The target is a peroxidase-related enzyme from Hyphomicrobiales bacteria, or possibly one domain of it. The site is a mostly helical surface where a hydrophobic patch lies among charged residues.

Target sequence: MFWNKKKVTDEDVFRLVARSFYPFHDPTIAGLLKIAAHFDGGDRVKRAVISIRGFHSVSCLYSALCVMECAEAGLRTPDLDARIEAIVRAGLKDFMKPARSIYDDVATLFGKRVNEINGLLEICGGKSRAEGEGLLIMFTFDRVFGREEFMANPDATLPLAEAFTKAILELRIAFRNGLKR

Starting minibinder, 74 residues: MDDDVFLTMLFFVKALIIRIKKLKKDEGGDSKTVDNAIKFAIKFIIYQLKKNKGHSPEKSKKLIEVLNELMEIF

Predicted starting complex, target first:
């Protein structure tokens, strides 16, 4: 075994999680921030709250999706989950350099994310992948914009839902290529 | 890829229909939230029908099934 070609390792997973961070967060966060004005009522405090929720919720979604890919590959352990968390936290800190003023609030919410990630994984349990992903998008939008608030602005949120769907699919393809040989 | 995107978006709207049914049952169907959810689902169906015009009878059939599920609310 050990003299043969190497199987997927934890380090392979860590590289993949780190490398996939920006490709996932760039389109989803940019899309969220573009439409935040439809939900803030012109209020600077509400806009900041939506932004904080956006960064936190997208990173929780990303973490859950990475954990799901590892679980499907038979690689999931508590240690792997903890390392994914650390990588996502570091990526988020780097990604949020232009938005440093809200980073501490986002980091505080992210510190509570175990319950959020477990909730997202539970939503997908026993469902087809597409069904689970559709529910994850709905749940994420409720978290960012307020429960059921996204439905009031379909012209803004339908293209955003499509962008989330594409980002989720691209992440799945990247993990399939990187983990399932 | 187009089929996977369509399927996930379809399930996103199906999840909304389930939510509408629950909201109508619990709130008696008069809330602004129920009205917004119905309008959202209709706009999604129209959006997808425009994108699928003349392309795929199977996708159009699935969208019609979603519309029928939405009409069961009434």
């Amino acid at each position: 075994m050990f003299w043969n070609k190497k199987k997927v390792t934890d380090e392979d997973v860590f590289r993949l999680v780190a490398r996939s961070f920006y490709p996932f967060h760039d389109p989803t966060i940019a899309g969220l921030l573009k439409i935040a004005a439809h939900f803030d009522g012109g209020d600077r405090v509400k806009r900041a709250v939506i932004s904080i929720r956006g960064f936190h919720s997208v990173s929780c979604l990303y973490s859950a999706l990475c954990v799901m890919e590892c679980a499907e590959a038979g690689l999931r352990t508590p240690d792997l989950d903890a390392r994914i968390e650390a990588i996502v936290r570091a990526g988020l800190k780097d990604f949020m350099k232009p938005a440093r003023s809200i980073y501490d609030d986002v980091a505080t919410l992210f510190g509570k994310r175990v319950n959020e990630i477990n909730g997202l994984l539970e939503i997908c349990g026993g469902k087809s992948r597409a069904e689970g992903e559709g529910l994850l998008i709905m749940f994420t939008f409720d978290r960012v914009f307020g429960r059921e608030e996204f439905m009031a602005n379909p012209d803004a949120t339908l293209p955003l839902a499509e962008a989330f769907t594409k980002a989720i699919l691209e992440l799945r393809i990247a993990f399939r290529n990187g983990l399932k040989r | 890829m187009d089929d996977d995107v369509f399927l996930t978006m379809l399930f996103f709207v199906k999840a909304l229909i389930i939510r509408i049914k629950k909201l109508k049952k619990d709130e008696g169907g008069d809330s602004k939230t129920v009205d917004n959810a119905i309008k959202f689902a209709i706009k999604f169906i129209i959006y997808q029908l425009k994108k699928n015009k003349g392309h795929s009878p199977e996708k159009s059939k699935k969208l019609i099934e979603v519309l029928n599920e939405l009409m069961e609310i009434f």

The binder's first helix lies across target residues including A130, M138 and T165, while its second covers the stretch from target E148 to E162. Nothing here is measured: all structures and effects on binding are computed predictions. Each round makes one or more swaps in the template, the best binder design so far.

## Round 1: A37→G

Binder A37, in the second helix, rests against target M151. Is the design a worse binder after A37→G?

No, it is predicted to bind better, and G37 enters the template. Glycine only grazes target M151. Removing the methyl group probably lets the helix settle more comfortably over that methionine.

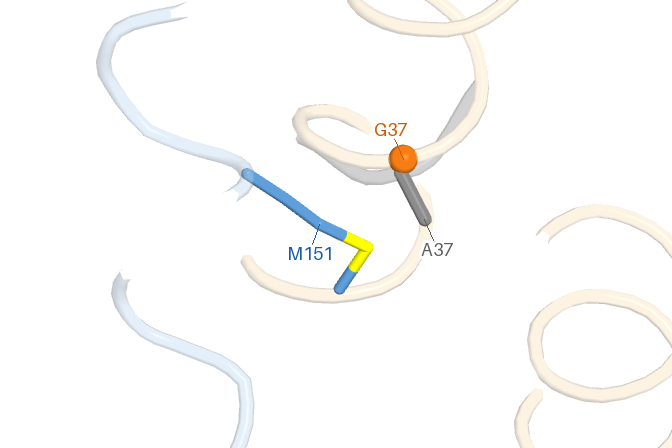
A37→G, with the old side chain in gray, the new residue in orange and target M151 in blue. Dashes in these pictures mark polar contacts in a single prediction; the text follows the consensus of the predictions, so the two can differ.

## Round 2: G37→K

Binder G37 makes only glancing contact with target M151. How does affinity change with G37→K?

Predicted affinity falls sharply, and G37 stays. Lysine presses on target M151, while binder T33, N36 and F40 lose contact with target E148, A152 and T157, respectively. The long side chain seems to prop the second helix away from the surface.

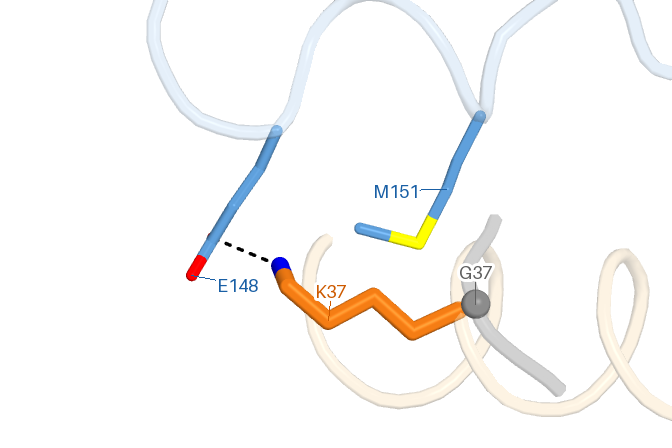
G37→K beside target E148 and M151.

## Round 3: F12→W

Binder F12, in the first helix, sits in a pocket formed by target G134, I137, M138, F141, F150 and A161. Does F12→W compromise binding?

Yes, modelled binding weakens, so F12 remains. Tryptophan keeps those neighbours and reaches target L158, but binder A15 parts from target L135. The larger ring may fit only by displacing the helix around it.

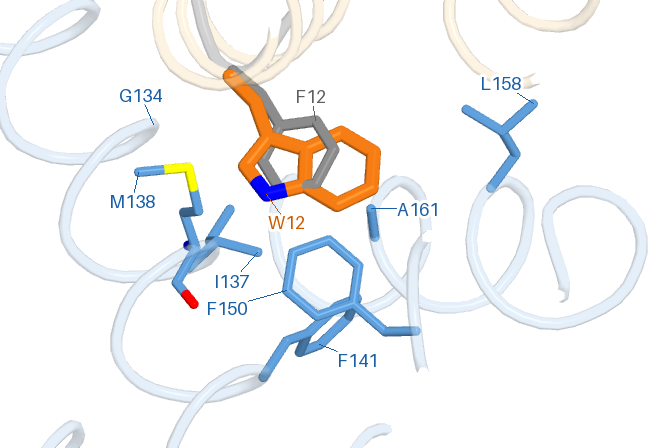
F12→W among target G134, I137, M138, F141, F150, L158 and A161.

## Round 4: M9→N

Binder M9, in the first helix, lies against target A161 and E162. Does the design bind worse than the template after M9→N?

Yes, it is predicted to bind worse, and the swap is dropped. Asparagine leaves both residues to hydrogen-bond with target T165, and binder Q48 gains a hydrogen bond to target E162. These bonds, which compete with water, apparently do not repay the loss of methionine's longer reach and packing.

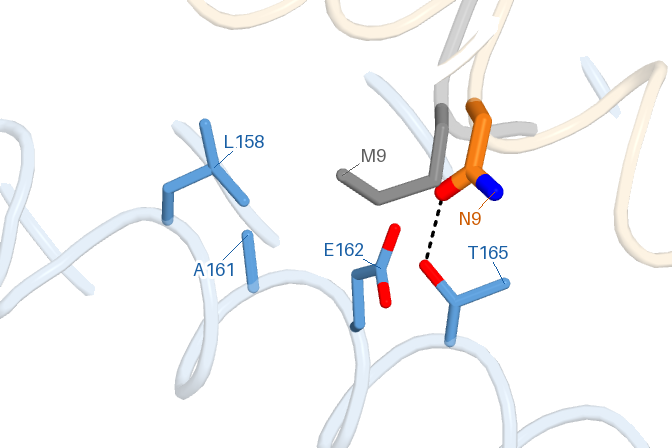
M9→N near target L158, A161, E162 and T165.

## Round 5: T8→V

Binder T8, in the first helix, touches target E133 and T165 and hydrogen-bonds to that glutamate. What does T8→V do to affinity?

Predicted affinity rises, and V8 joins G37 in the template. Valine has nearly threonine's shape, with a methyl in place of the hydroxyl. It gives up the hydrogen bond, keeps both neighbours and adds target A130, suggesting that nonpolar packing is worth more here.

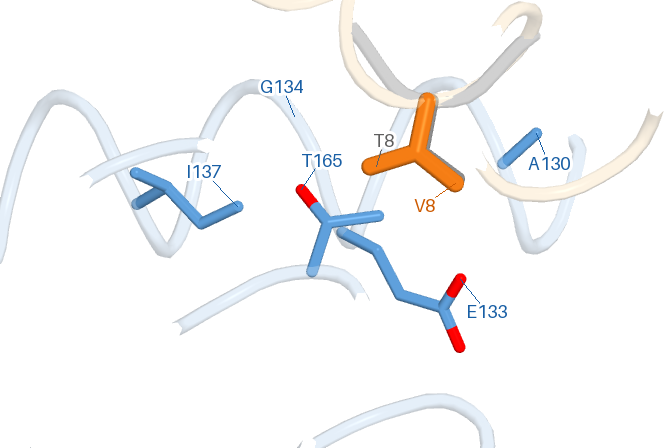
T8→V with target A130, E133, G134, I137 and T165.

## Round 6: A41→G

Binder A41, in the second helix, has no lasting contact with the target. Does A41→G compromise binding?

Yes, predicted binding suffers badly, so A41 stays. The variant cannot be placed on the target with confidence. Glycine may destabilize the helix or leave a gap within the binder, although no interface contact shows this.

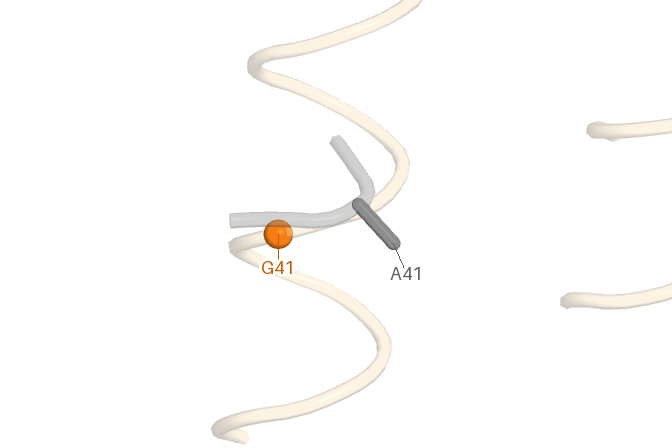
A41→G, with the variant laid onto the template's pose and no target residue near enough to draw.

## Round 7: V5→I, M9→F, L16→P and R19→K

Along the binder's first helix, V5 touches target T165 and L169, M9 meets target A161 and E162, and L16 covers target F150 and M151. Binder R19 lies against target M138 and E148 and forms a salt bridge with target D142. Is binding worse after V5→I, M9→F, L16→P and R19→K together?

Yes, it is predicted to be far worse, and none is kept. Binder I5 trades target L169 for K166, and binder F9 adds target L158, but binder P16 and A15 lose target F150 and L135, respectively. The lysine lacks the salt bridge and sits near the similarly charged target R147. Proline, which interrupts a helix's backbone hydrogen bonds, is a plausible culprit, but its effect is not isolated.

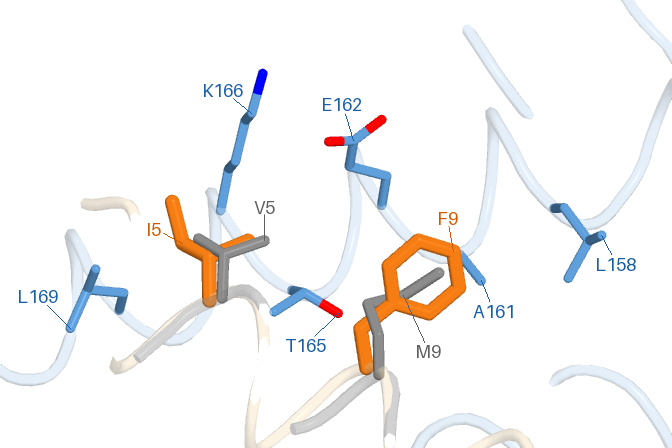
V5→I and M9→F with target L158, A161, E162, T165, K166 and L169.

## Round 8: L23→K

Binder L23, in the first helix, just brushes target E148. How does affinity respond to L23→K?

Predicted affinity holds about steady, and the template keeps L23. Lysine forms a salt bridge with target E148. At the edge of an interface, such a pair may gain little over leaving both charges in water.

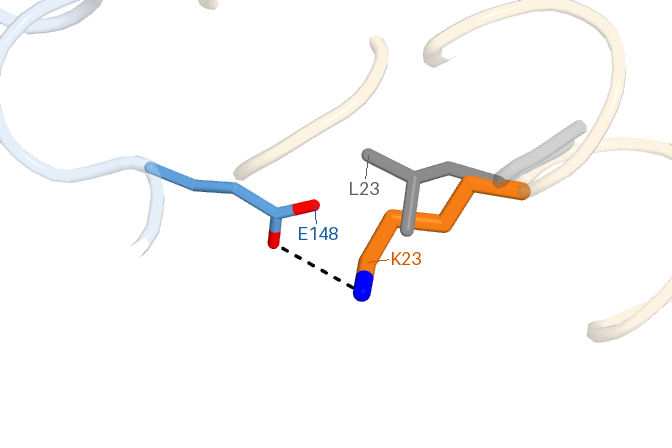
L23→K beside target E148.

## Round 9: M9→Q, R19→Y, N36→A and Y47→L

Binder M9 touches target A161 and E162, and binder R19 pairs with target D142. In the binder's second helix, N36 meets target M151 and A152, while Y47 rests on target L158 and P159 and hydrogen-bonds to target E162. Do M9→Q, R19→Y, N36→A and Y47→L compromise binding?

No, predicted binding is about the same, and the template is unchanged. Glutamine keeps methionine's contacts and hydrogen-bonds to target T165 and the backbone of target A161. Binder Y19 gives up the salt bridge and leans on target R147 and M151. Binder A36 retains only target M151, and binder L47 scarcely reaches target L158, which binder K43 now touches. Gains and losses may cancel, so no single swap can be called neutral.

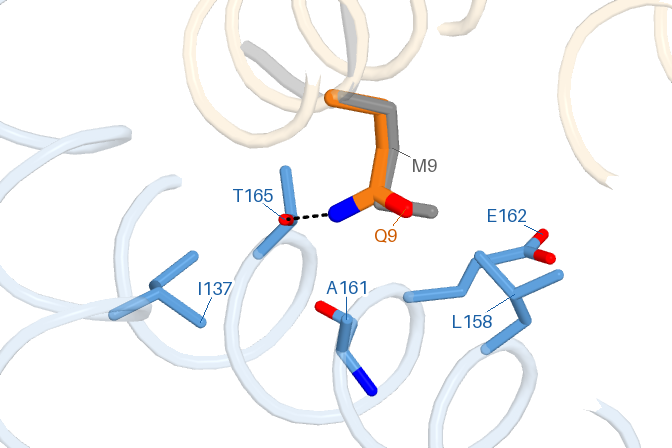
M9→Q among target I137, L158, A161, E162 and T165.

## Round 10: M9→K

Binder M9 lies against target A161 and the acidic E162. Is the design a worse binder after M9→K?

Yes, it is predicted to bind far worse, and M9 stays. Lysine forms a salt bridge with target E162 and touches target T165, but leaves target A161. Binder Y47 loses its hydrogen bond to target E162 and binder M1 leaves target L169, though binder D4 gains a salt bridge with target R172. Partly burying lysine's charge probably costs more than the new pairs return.

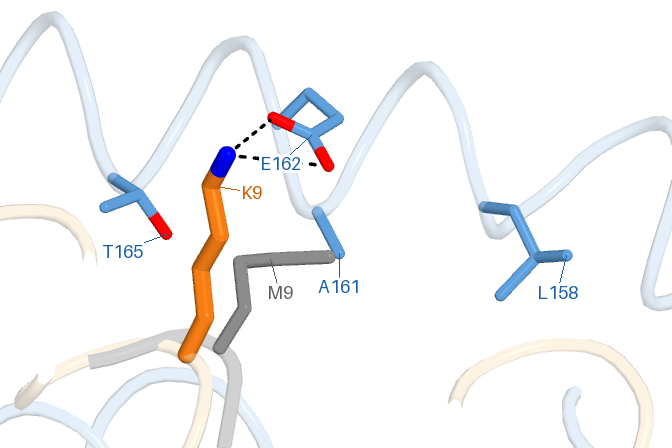
M9→K near target L158, A161, E162 and T165.

## Round 11: V8→I, F12→L, N36→K and F40→Y

Binder V8 touches target A130, E133 and T165, and binder F12 fills the hydrophobic pocket. Binder N36 meets target M151 and A152, and binder F40 covers target F150, M151, P154 and L158. What happens to affinity with V8→I, F12→L, N36→K and F40→Y?

Predicted affinity falls steeply, and the set is discarded. The binder shifts to a different pose, in which none of the new side chains holds a consistent contact. Losing the ring at position 12 could remove an anchor, but any of the swaps may contribute.

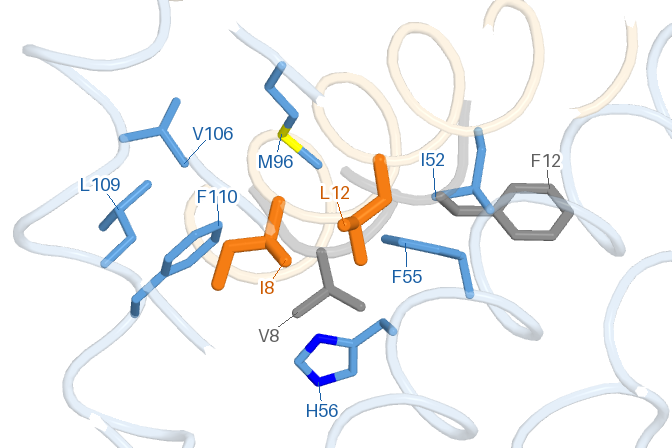
F12→L and V8→I, with the old binder laid onto the new pose, near target I52, F55, H56, M96, V106, L109 and F110.

## Round 12: L16→F

Binder L16 sits against target F150 and M151. Does L16→F compromise binding?

Yes, modelled binding is severely weakened, so L16 remains. Phenylalanine keeps both neighbours and adds target M138, while binder R19 gains contact with target R147. These contacts do not explain the loss, though the rigid ring may be too bulky for the space.

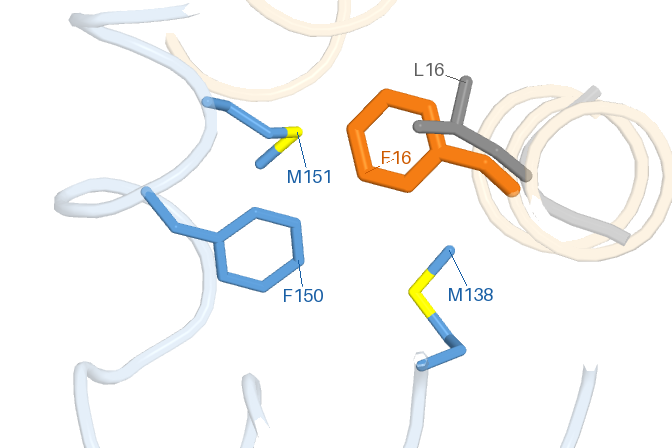
L16→F with target M138, F150 and M151.

## Round 13: L16→I, I18→D, T33→K and F40→Y

In the binder's first helix, L16 touches target F150 and M151, while binder I18 has no regular target partner. In the second, binder T33 meets target E148, and binder F40 covers target F150, M151, P154 and L158. Is binding worse after L16→I, I18→D, T33→K and F40→Y?

No, it is predicted to be better, and all four swaps enter the template. Binder I16 keeps leucine's neighbours, and binder D18 stays off the interface. Binder K33 forms salt bridges with target E148 and E149 and hydrogen-bonds to the backbone of target R147. Binder Y40 keeps the ring's packing and adds hydrogen bonds to the side chain of target T157 and the backbone of target T157 and L158.

Elsewhere, binder R19 gains a salt bridge with target E148, while binder Y47 and K51 lose their polar links to target E162. The lysine and tyrosine look well matched to their surroundings, but the credit belongs to the set.

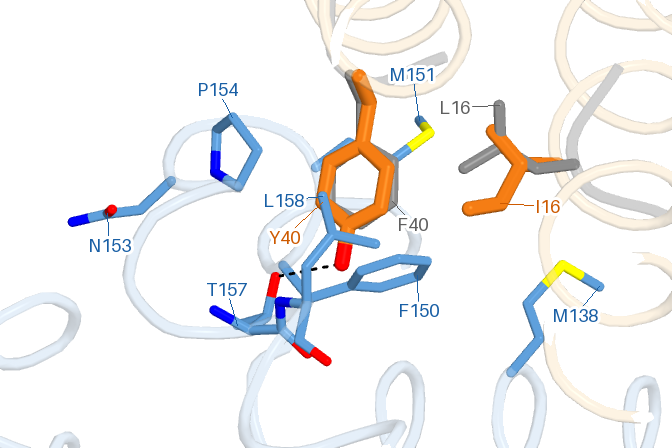
F40→Y and L16→I among target M138, F150, M151, N153, P154, T157 and L158.

## Round 14: R19→L

Binder R19 now pairs with target D142 and E148 and touches target M138, with the positive target R147 close by. How does R19→L change affinity?

Predicted affinity falls, and R19 stays. Leucine touches only target R147. Binder F12 also loses target F150, and binder K33 loses its backbone hydrogen bond, although binder Y47 regains its bond to target E162. Arginine's reach and charge probably help, though the mixed set containing tyrosine in round 9 suggests it is not indispensable.

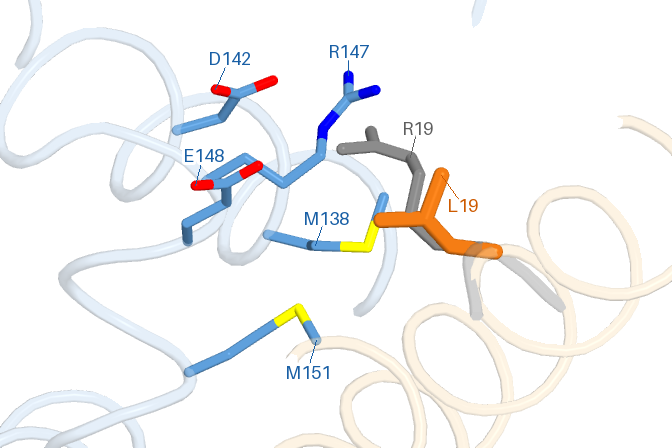
R19→L with target M138, D142, R147, E148 and M151.

## Round 15: G37→I

Binder G37 lies at the very limit of contact with target M151. Does G37→I compromise binding?

Yes, computed binding is far weaker, and G37 is retained. No reliable pose emerges, so there are no new contacts to interpret. With alanine, lysine and isoleucine all trailing glycine, lack of room is the likeliest explanation.

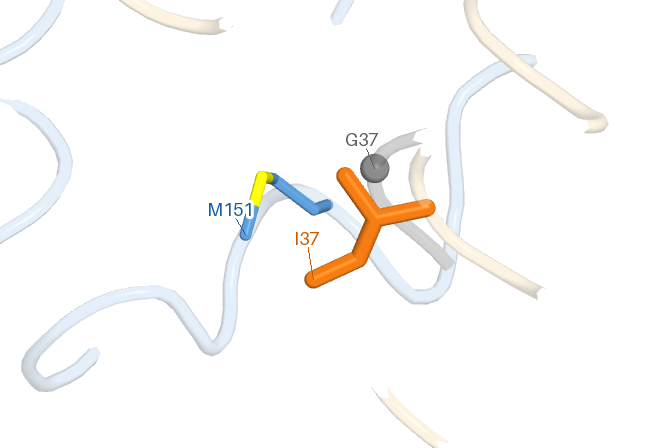
G37→I beside target M151, with the variant laid onto the template's pose.

## Round 16: A41→G

Binder A41 still has no persistent target contact in the updated template. Does A41→G make this design a worse binder?

Yes, it is again predicted to bind far worse, and A41 stays. Glycine also stays clear of the target, but binder L7 loses target A130, and binder R19 loses its packing and salt bridge with target E148. Changes on the other helix suggest that alanine supports the binder's overall shape.

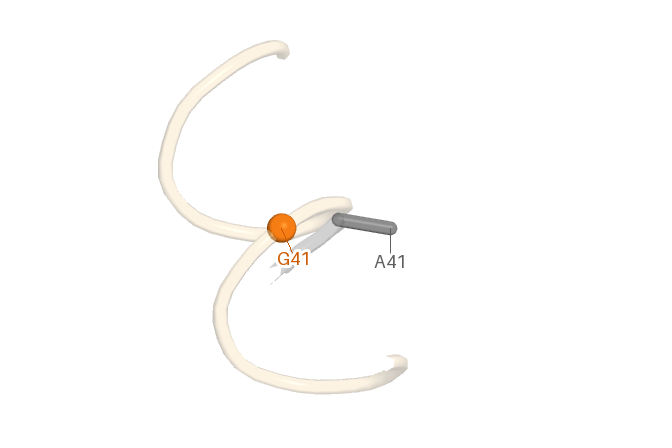
A41→G, with no target residue close enough to draw.

## Round 17: N36→V

Binder N36 rests on target M151 and A152. What does N36→V do to affinity?

Predicted affinity drops, so N36 remains. Valine keeps both neighbours, but binder R19 loses its salt bridge to target E148, and binder I20 and L23 part from target M151 and E148, respectively. Binder I16 and Y47 gain contacts without making up the difference. Valine branches close to the backbone and may alter how the helices sit.

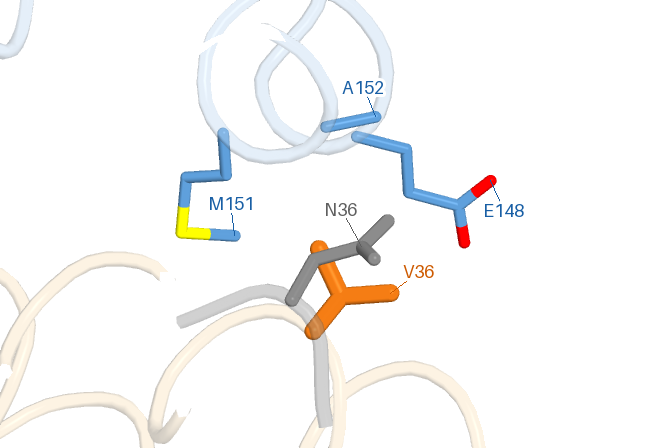
N36→V near target E148, M151 and A152.

## Round 18: F12→E

Binder F12 occupies the pocket that includes target I137, M138, F141 and F150. Does F12→E compromise binding?

Yes, predicted binding is much weaker, and F12 stays. The variant has no dependable placement on the target. The probable reason is that glutamate removes the ring's packing and offers a charge to a nonpolar pocket.

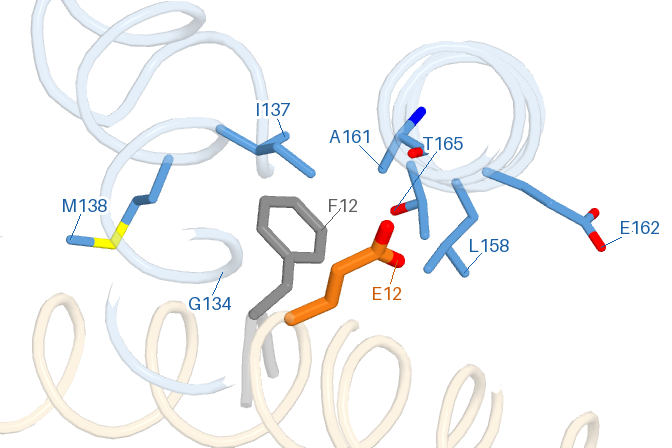
F12→E, with the variant laid onto the template's pose, among target G134, I137, M138, L158, A161, E162 and T165.

## The resulting design

The best design is the template from round 13, carrying T8→V, L16→I, I18→D, T33→K, A37→G and F40→Y. It is predicted to bind far better than the start, and its interface is modelled with confidence.

Final sequence: MDDDVFLVMLFFVKAIIDRIKKLKKDEGGDSKKVDNGIKYAIKFIIYQLKKNKGHSPEKSKKLIEVLNELMEIF

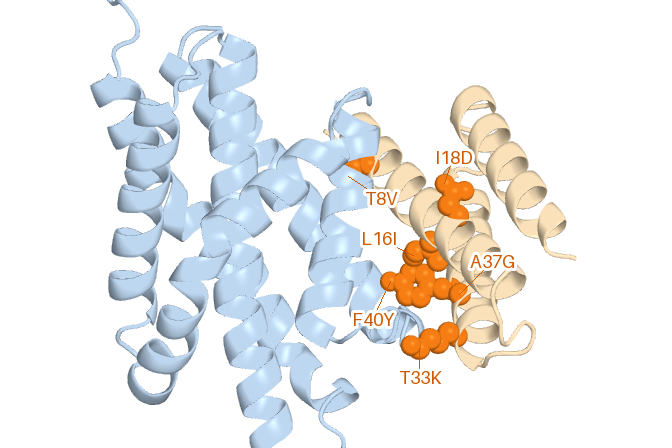
The final complex, with the target pale blue, the binder pale orange and the side chains that differ from the start as orange spheres.

## What this target wants

Along the binder's first helix, the predictions favor a closely fitted hydrophobic face. Phenylalanine at 12 fills the pocket around target I137 and F141, flanked by valine at 8, methionine at 9, and leucine or isoleucine at 16. Arginine at 19 complements target D142 and E148.

Along the binder's second helix, they favor glycine at 37 over target M151, asparagine at 36, and alanine at 41 behind the interface. Lysine at 33 appears to suit target E148 and E149, and tyrosine at 40 the surface around target T157, although neither is tested alone.

The predictions argue against added bulk at binder positions 12, 16 and 37, glutamate at 12, lysine or asparagine at 9, leucine at 19, valine at 36 and glycine at 41. They favor preserving the fit of the hydrophobic face over adding a hydrogen bond or salt bridge at its expense.